Nanobody design against ferrous iron transport protein A

How does a binder grip a surface that mixes exposed backbone, oily side chains and charges? This site on ferrous iron transport protein A from Bacillaceae has all three: a strand edge that needs hydrogen-bond partners, hydrophobic patches to cover, and charged groups that are costly to strip of water.

Target sequence: MELTVGQRLKINRVEDGNRMLKRRLLDFGLIEGAVITIQQILPFGGPLILEYEGTTIGMRQSDIKILHMESI

Starting nanobody: EVQLLESGGGLVQPGGSLRLSCAASGRTFSISVIGWFRQAPGKGREFVATIFWSDGSTYYGDSVKGRFTISRDNSKNTAYLQMNSLRAEDTAVYYCAAPVVDGGDDVFVFRYGYWGQGTQVTVSS

The two are predicted to dock like this:
Amino acid sequence: MELTVGQRLKINRVEDGNRMLKRRLLDFGLIEGAVITIQQILPFGGPLILEYEGTTIGMRQSDIKILHMESI
Amino acid sequence: EVQLLESGGGLVQPGGSLRLSCAASGRTFSISVIGWFRQAPGKGREFVATIFWSDGSTYYGDSVKGRFTISRDNSKNTAYLQMNSLRAEDTAVYYCAAPVVDGGDDVFVFRYGYWGQGTQVTVSS
Repeated sequence: MELTVGQRLKINRVEDGNRMLKRRLLDFGLIEGAVITIQQILPFGGPLILEYEGTTIGMRQSDIKILHMESI
Repeated sequence: EVQLLESGGGLVQPGGSLRLSCAASGRTFSISVIGWFRQAPGKGREFVATIFWSDGSTYYGDSVKGRFTISRDNSKNTAYLQMNSLRAEDTAVYYCAAPVVDGGDDVFVFRYGYWGQGTQVTVSS
């Protein structure tokens, strides 16, 4: 899935497989039904900056793929 | 708990320079990343720059790349934002931010939850 700054995405499913990553996303509320906004995509292997319910979250761009999401 | 205090803001002419400081206190051993954000009147917060404590990696927003440099001094628990070639569109309140939850070595997901009170930067002729 190609990401674009400003894109709003709804999380449909979170993959099993990386328990620590999944647990951390759960702790932040990034679960099925959550809506996020892409705030910044940093080049050269930089983090993805996203917004969720007024909070700002950074993560590796490669890690976003455990979130199965649809554009809304 | 972590407290962050920004300083170094002020009024500067276009083309000028300023250096902002973000001093961290409290549980600073848990800080794994420091970010700078800015907010102009009537706009949302914009990512400016971030530095990772572990390897010193730096990343910049497109609007400031090549003009701003983020750095750190671990002995003082302080991050710096050197701002050169300032433009009117750089006018904003600048905030530094740090993670609320200490990230594990293998998991790189964090929330910017500790924020300073901000320092005003005004670029005006």

All structures here are computed, and each outcome comes from scoring a predicted interface, with no experiment behind it. Residues are numbered sequentially along each chain, not by an antibody scheme. Every mutation is in the nanobody, and each mutant is compared with the parent, the best design so far.

Initially, the nanobody's CDR3 loop pairs backbone to backbone with target Thr56, Gly58 and Arg60, while CDR2 and framework aromatics cover a patch around target Leu42 and Pro47.

Q: What comes of arginine in place of Tyr59 and lysine in place of Gly103?

A: The mutant is far inferior by the score. Tyr59 rests on target Leu42, Gly46 and Pro47 in the parent, while Gly103 has no steady partner. The mutant cannot be placed reliably, perhaps because a charge suits that nonpolar patch poorly.

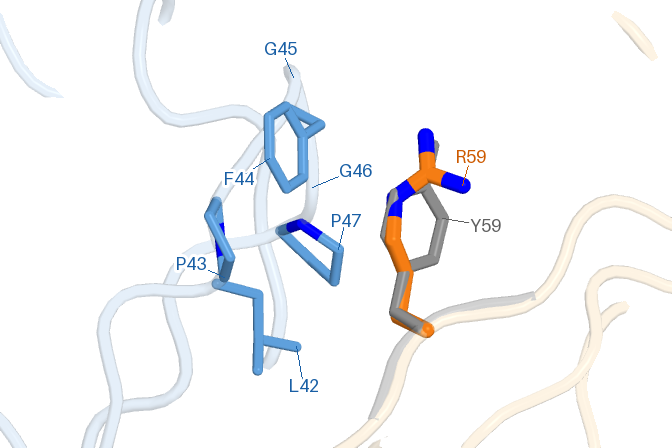
Arginine in place of Tyr59, overlaid on the parent's pose near target Leu42 to Pro47, with the old side chain gray, the new orange and target residues blue. Here and below, any dashes link polar atoms that lie close in one sampled model; the text counts only contacts that most of the models share.

Q: How about phenylalanine in place of Tyr59 and methionine in place of Phe110?

A: Predicted binding is weaker. The parent's Phe110 lies against target Gly58 and pairs with its backbone. The mutant's position is uncertain, so the loss of that ring cannot be separated from the loss of the Tyr59 hydroxyl.

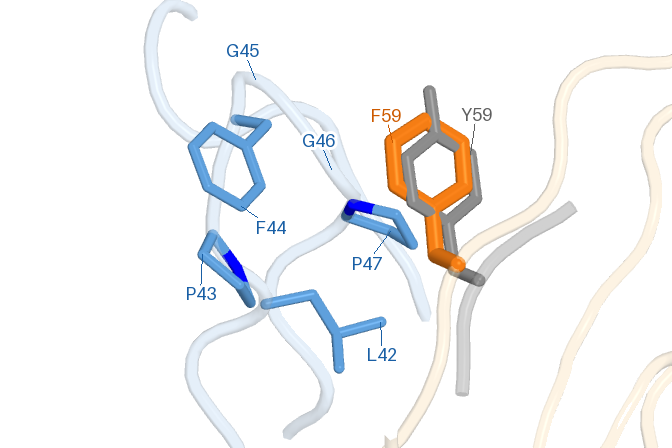
Phenylalanine in place of Tyr59, near target Leu42, Gly46 and Pro47.

Q: What follows from aspartate in place of Thr50, leucine in place of Phe108 and tyrosine in place of Arg111?

A: This combination is inferior by the score. Thr50 has no regular contact, but Phe108 meets target Arg60, and Arg111 lies along target Phe28, Thr55 and Ile57. No dependable complex emerges to show which change matters.

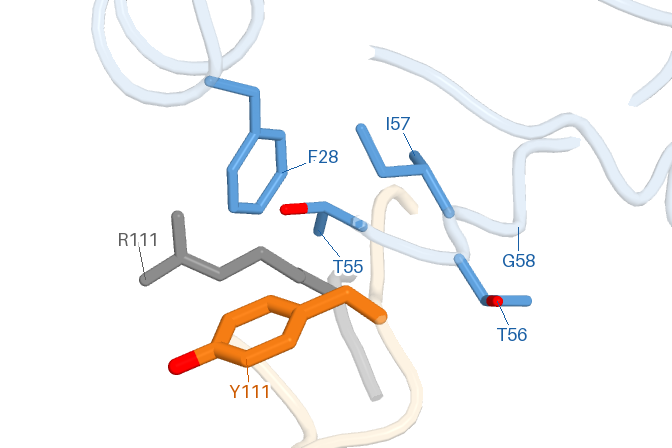
Tyrosine in place of Arg111, near target Phe28, Thr55 and Ile57.

Q: What about tyrosine in place of Phe52 and serine in place of Phe108?

A: The mutant is predicted to bind more tightly and becomes the parent. Tyr52 still covers target Pro47. Ser108 keeps the backbone bond to target Arg60 and trades packing against it for a hydrogen bond to target Asp63, suggesting that a small hydroxyl suits this polar corner. Framework Phe47 gains contacts with target Gln39 and Ile49, while Val101 leaves target Arg24 and Phe28, and Val107 leaves target Met20. Either mutation may contribute.

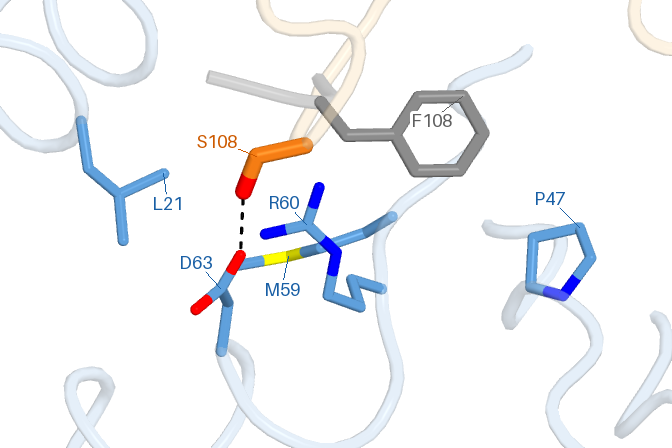
Serine in place of Phe108, near target Arg60 and Asp63.

Q: What happens with phenylalanine in place of Ser108 and isoleucine in place of Phe110?

A: Much weaker binding is predicted. The hydroxyl serving target Asp63 and the ring over target Gly58 both go, and no convincing pose remains. Since the starting design accommodates Phe108, suspicion falls more on Ile110.

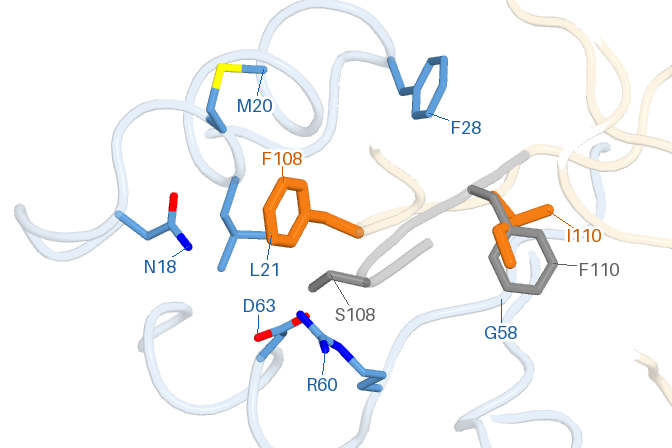
Phenylalanine in place of Ser108 and isoleucine in place of Phe110, near target Gly58, Arg60 and Asp63.

Q: And aspartate in place of Ser108 with phenylalanine in place of Arg111?

A: By the score, this pair is far inferior. Its contacts are unresolved, but aspartate could repel serine's partner, target Asp63, and a rigid ring may not follow arginine's path along target Phe28, Thr55 and Ile57.

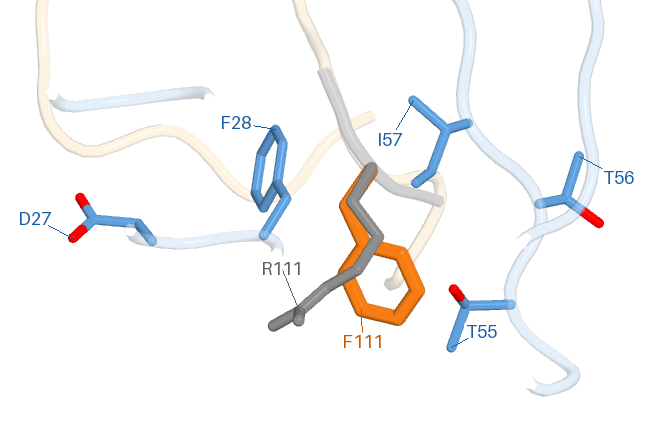
Phenylalanine in place of Arg111, near target Asp27, Phe28 and Ile57.

Q: How do tyrosine in place of Ser108 and isoleucine in place of Val109 fare?

A: The mutant is predicted to bind more weakly. Tyr108 keeps the backbone bond and leans on target Arg60, but loses the bond to target Asp63. In the target's hydrophobic pocket, Ile109 gains Leu25 and Ile57 while giving up Leu21. The added bulk apparently fails to repay these losses.

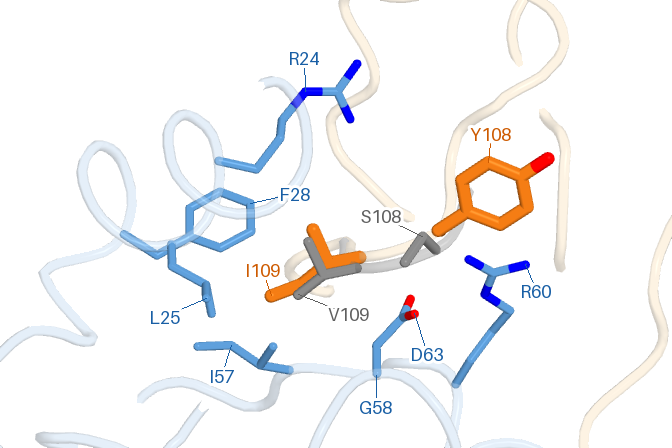
Tyrosine in place of Ser108 and isoleucine in place of Val109, near target Leu25, Phe28 and Arg60.

Q: What about alanine in place of Val107, serine in place of Phe110 and tryptophan in place of Tyr112?

A: The result is far inferior by the score. Val107 only grazes the target, whereas Phe110 and Tyr112 pair with target Gly58 and Thr56. Resizing those two side chains may upset the pairing, though no trustworthy pose confirms it.

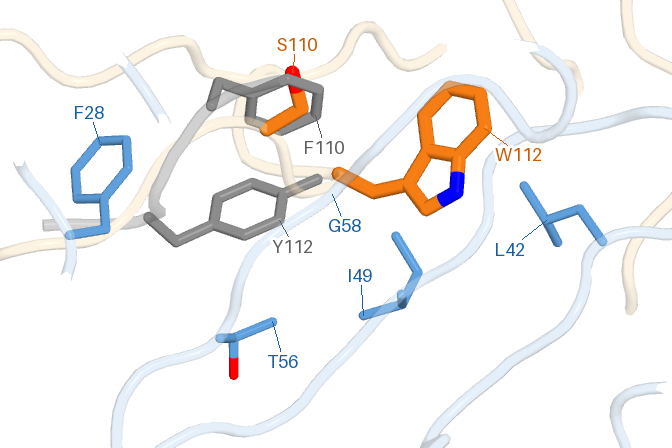
Serine in place of Phe110 and tryptophan in place of Tyr112, near target Thr56 and Gly58.

Q: What comes of arginine in place of Asp102, isoleucine in place of Val109 and arginine in place of Tyr112?

A: Binding is expected to be much weaker. In the parent, Asp102 has no stable contact, Val109 fills the pocket and Tyr112 covers target Thr56. The mutant's placement is unclear; added positive charge may be unwelcome at a site bearing arginines.

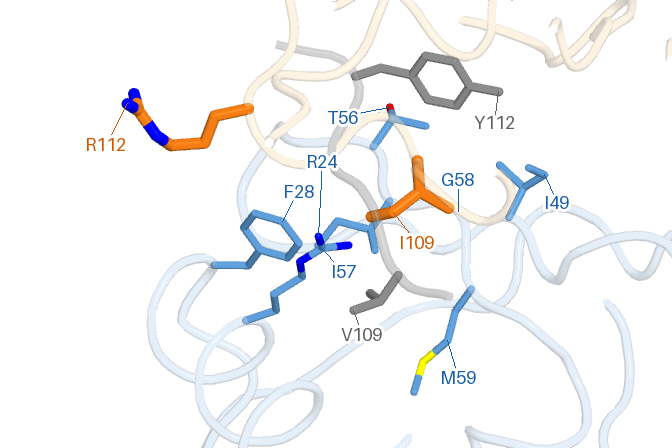
Isoleucine in place of Val109 and arginine in place of Tyr112, overlaid on the parent's pose near target Phe28 and Thr56.

Q: What follows from proline in place of Val107, tyrosine in place of Phe110 and phenylalanine in place of Tyr112?

A: This mutant is superior by the score, and all three mutations carry forward. Pro107 brushes target Arg24 and Arg60 just as valine does, and the aromatic residues keep their packing and backbone bonds at target Gly58 and Thr56. These unchanged contacts do not explain the gain, although proline might stiffen the loop.

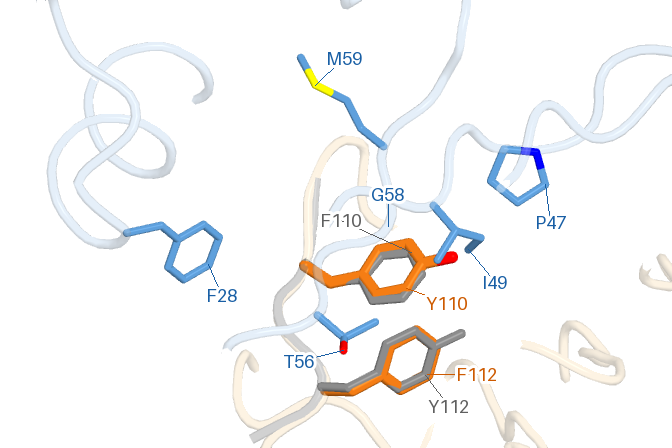
Tyrosine in place of Phe110 and phenylalanine in place of Tyr112, near target Thr56 and Gly58.

Q: How about isoleucine in place of Pro107, threonine in place of Ser108 and leucine in place of Tyr110?

A: Predicted binding is far weaker. The mutations alter the stretch that pairs with target Gly58 and Arg60, and the complex becomes uncertain. Glycine has no side chain, so a flat ring may cover it better than branched leucine can.

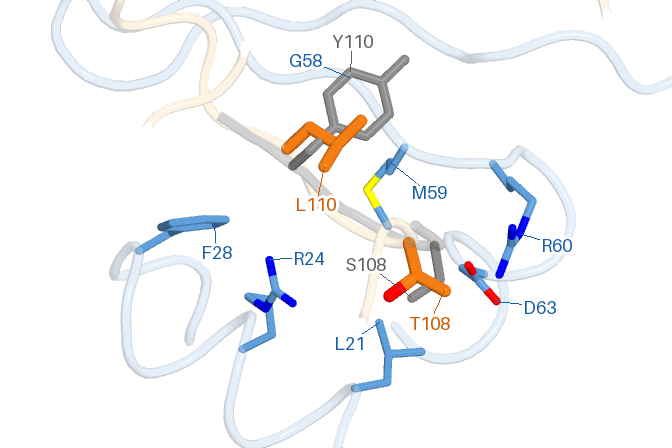
Threonine in place of Ser108 and leucine in place of Tyr110, near target Gly58, Arg60 and Asp63.

Q: What happens with alanine in place of Thr58 and aspartate in place of Gly104?

A: Tighter binding is predicted, and both are kept. Neither original residue holds the target steadily, nor does Ala58. Asp104, however, forms a salt bridge with target Arg24, a plausible source of the gain, though it is not tested alone.

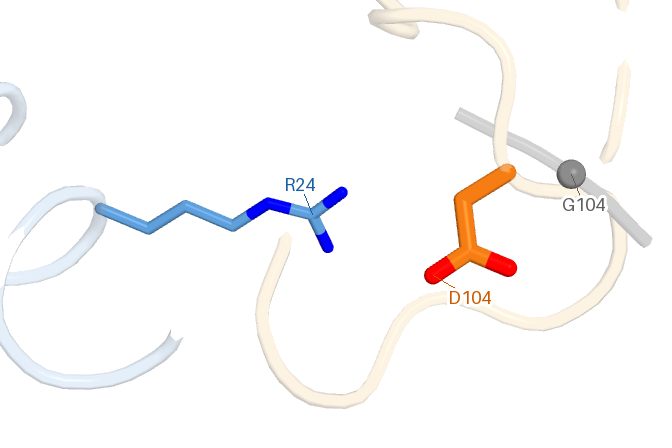
Aspartate in place of Gly104, near target Arg24.

Q: What about glutamine in place of Asp106, isoleucine in place of Val109 and valine in place of Arg111?

A: The mutant is inferior by the score. Gln106 preserves a backbone hydrogen bond with target Arg60, and Ile109 adds contacts with target Leu25 and Ile57 and a backbone bond to target Arg24. Val111 retains target Phe28 but loses Thr55 and Ile57, so its shorter reach may outweigh the fuller pocket.

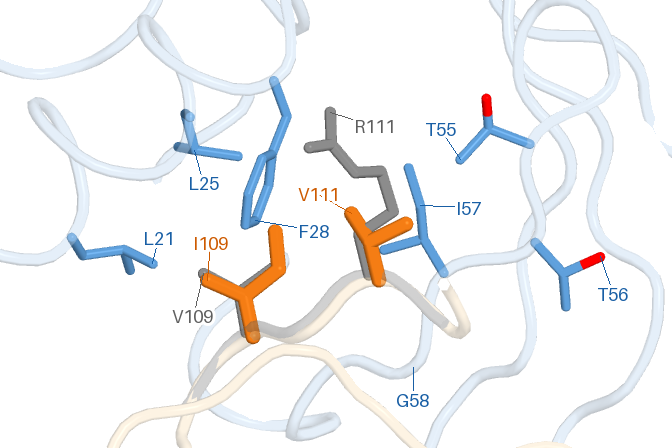
Isoleucine in place of Val109 and valine in place of Arg111, near target Phe28, Thr55 and Ile57.

Q: How do leucine in place of Val101 and aspartate in place of Gly113 fare?

A: By the score the pair is superior, giving a new parent. Neither position has a steady contact beforehand; afterward Leu101 just skims target Arg24, and Asp113 still has none. The contacts offer little explanation.

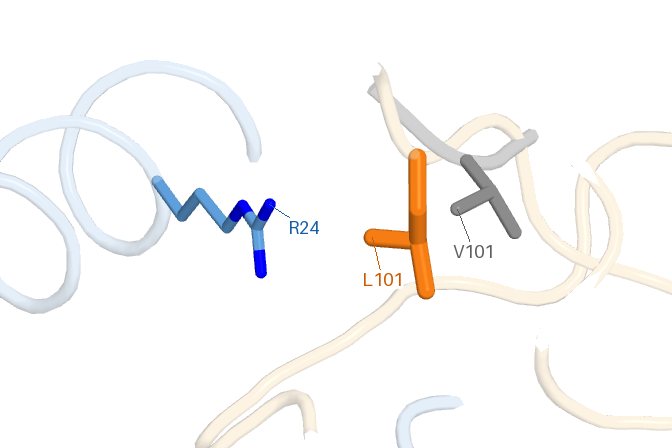
Leucine in place of Val101, near target Arg24.

Q: And tyrosine in place of Arg111 with tryptophan in place of Phe112?

A: This mutant is predicted to bind much more weakly. The parent's residues lie along target Thr55 to Ile57, where bulkier rings might disturb the backbone pairing. Without a reliable pose, that remains a guess.

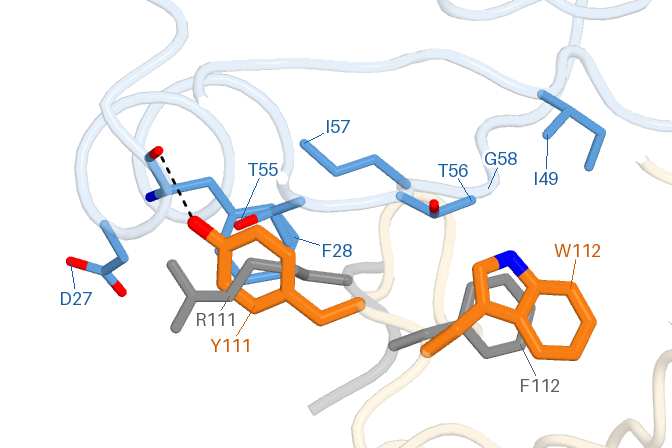
Tyrosine in place of Arg111 and tryptophan in place of Phe112, near target Phe28, Thr56 and Ile57.

Q: What comes of valine in place of Tyr52 and leucine in place of Ser108?

A: The pair is far inferior by the score. Val52 loses target Pro47, and Leu108 settles against target Met20 and Leu21, abandoning the bonds to target Arg60 and Asp63. Backbone bonds from Phe47 to target Gln39 and from Asp106 to target Arg60 also vanish, suggesting a wider disturbance.

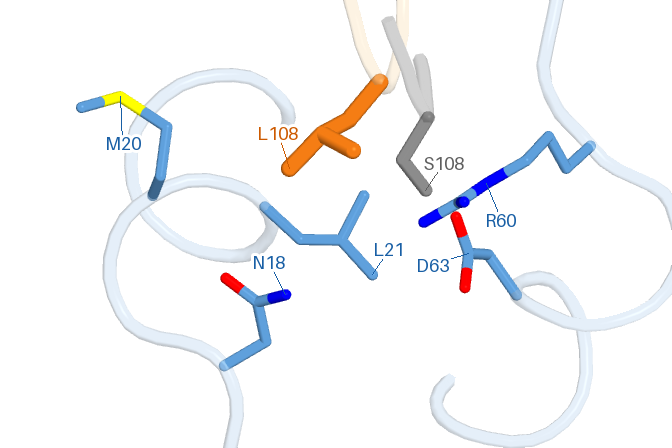
Leucine in place of Ser108, near target Met20, Leu21, Arg60 and Asp63.

Q: How about serine in place of Thr50 and proline in place of Ser108?

A: Weaker binding is predicted. Ser50 lacks threonine's faint touch on target Leu42 and Pro47. Pro108 meets target Leu21 and keeps the backbone bond to target Arg60, but has no hydroxyl for target Asp63. Tyr52 also lifts off target Pro47, and Tyr59 off target Gly45, so the cost may be shared.

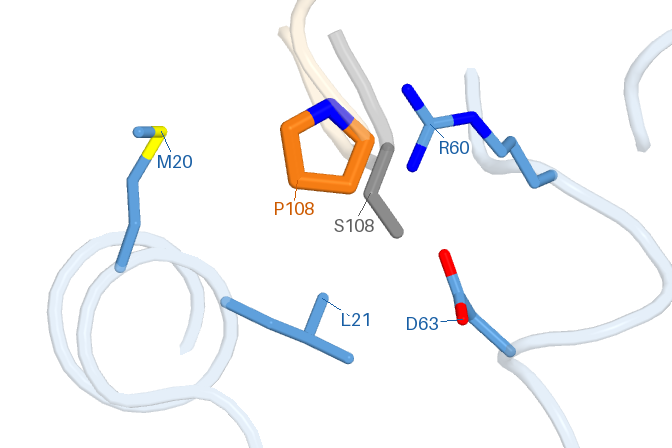
Proline in place of Ser108, near target Leu21, Arg60 and Asp63.

Q: What happens with asparagine in place of Asp104 and glycine in place of Asp106?

A: The mutant is inferior by the score. The parent's salt bridges, Asp104 to target Arg24 and Asp106 to target Arg60, dwindle to glancing contacts. Asp102 takes over the bridge to Arg24 and Ser108 presses against Arg60, but this seems not to make up for the lost charges.

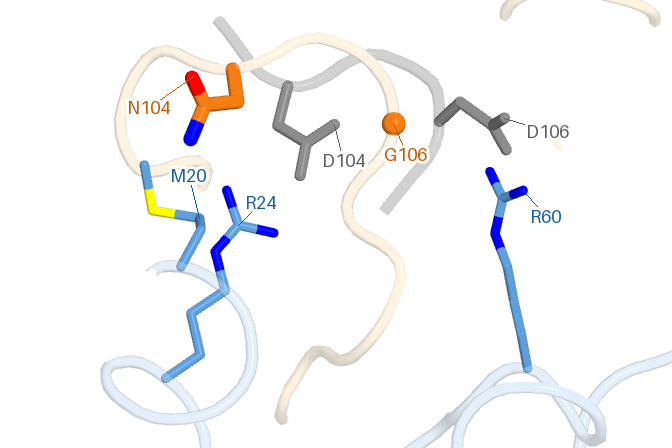
Asparagine in place of Asp104 and glycine in place of Asp106, near target Arg24 and Arg60.

The best design overall carries Tyr52, Ala58, Leu101, Asp104, Pro107, Ser108, Tyr110, Phe112 and Asp113. It is far superior to the start by the score, and its interface is predicted with confidence.

Final sequence: EVQLLESGGGLVQPGGSLRLSCAASGRTFSISVIGWFRQAPGKGREFVATIYWSDGSAYYGDSVKGRFTISRDNSKNTAYLQMNSLRAEDTAVYYCAAPVLDGDDDPSVYRFDYWGQGTQVTVSS

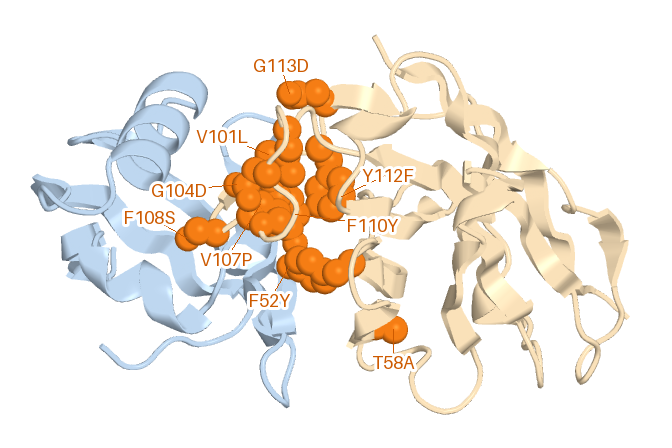
The final complex, with the target pale blue, the nanobody pale orange and side chains that differ from the start as orange spheres.

For this target, the predictions favor a CDR3 that extends the target's sheet, with binder positions 108, 110 and 112 pairing with target Arg60, Gly58 and Thr56. The preferred side chains are serine at 108 to reach target Asp63, valine at 109 for the hydrophobic pocket, phenylalanine or tyrosine at 110 and 112, and a long, flexible arginine at 111. Around this core, aspartates at 104 and 106 meet target Arg24 and Arg60, binder Phe37 rests on target Thr56, and aromatics at 47, 52 and 59 cover the patch around target Leu42 and Pro47.

The predictions disfavor mutants with a nonaromatic residue at 52, 59 or 110, a larger replacement for Ser108, isoleucine at 109, a ring or valine at 111, tryptophan or arginine at 112, or neutral residues at 104 and 106. Because every mutant combines mutations, these preferences are inferred from patterns, and none is established for a single residue.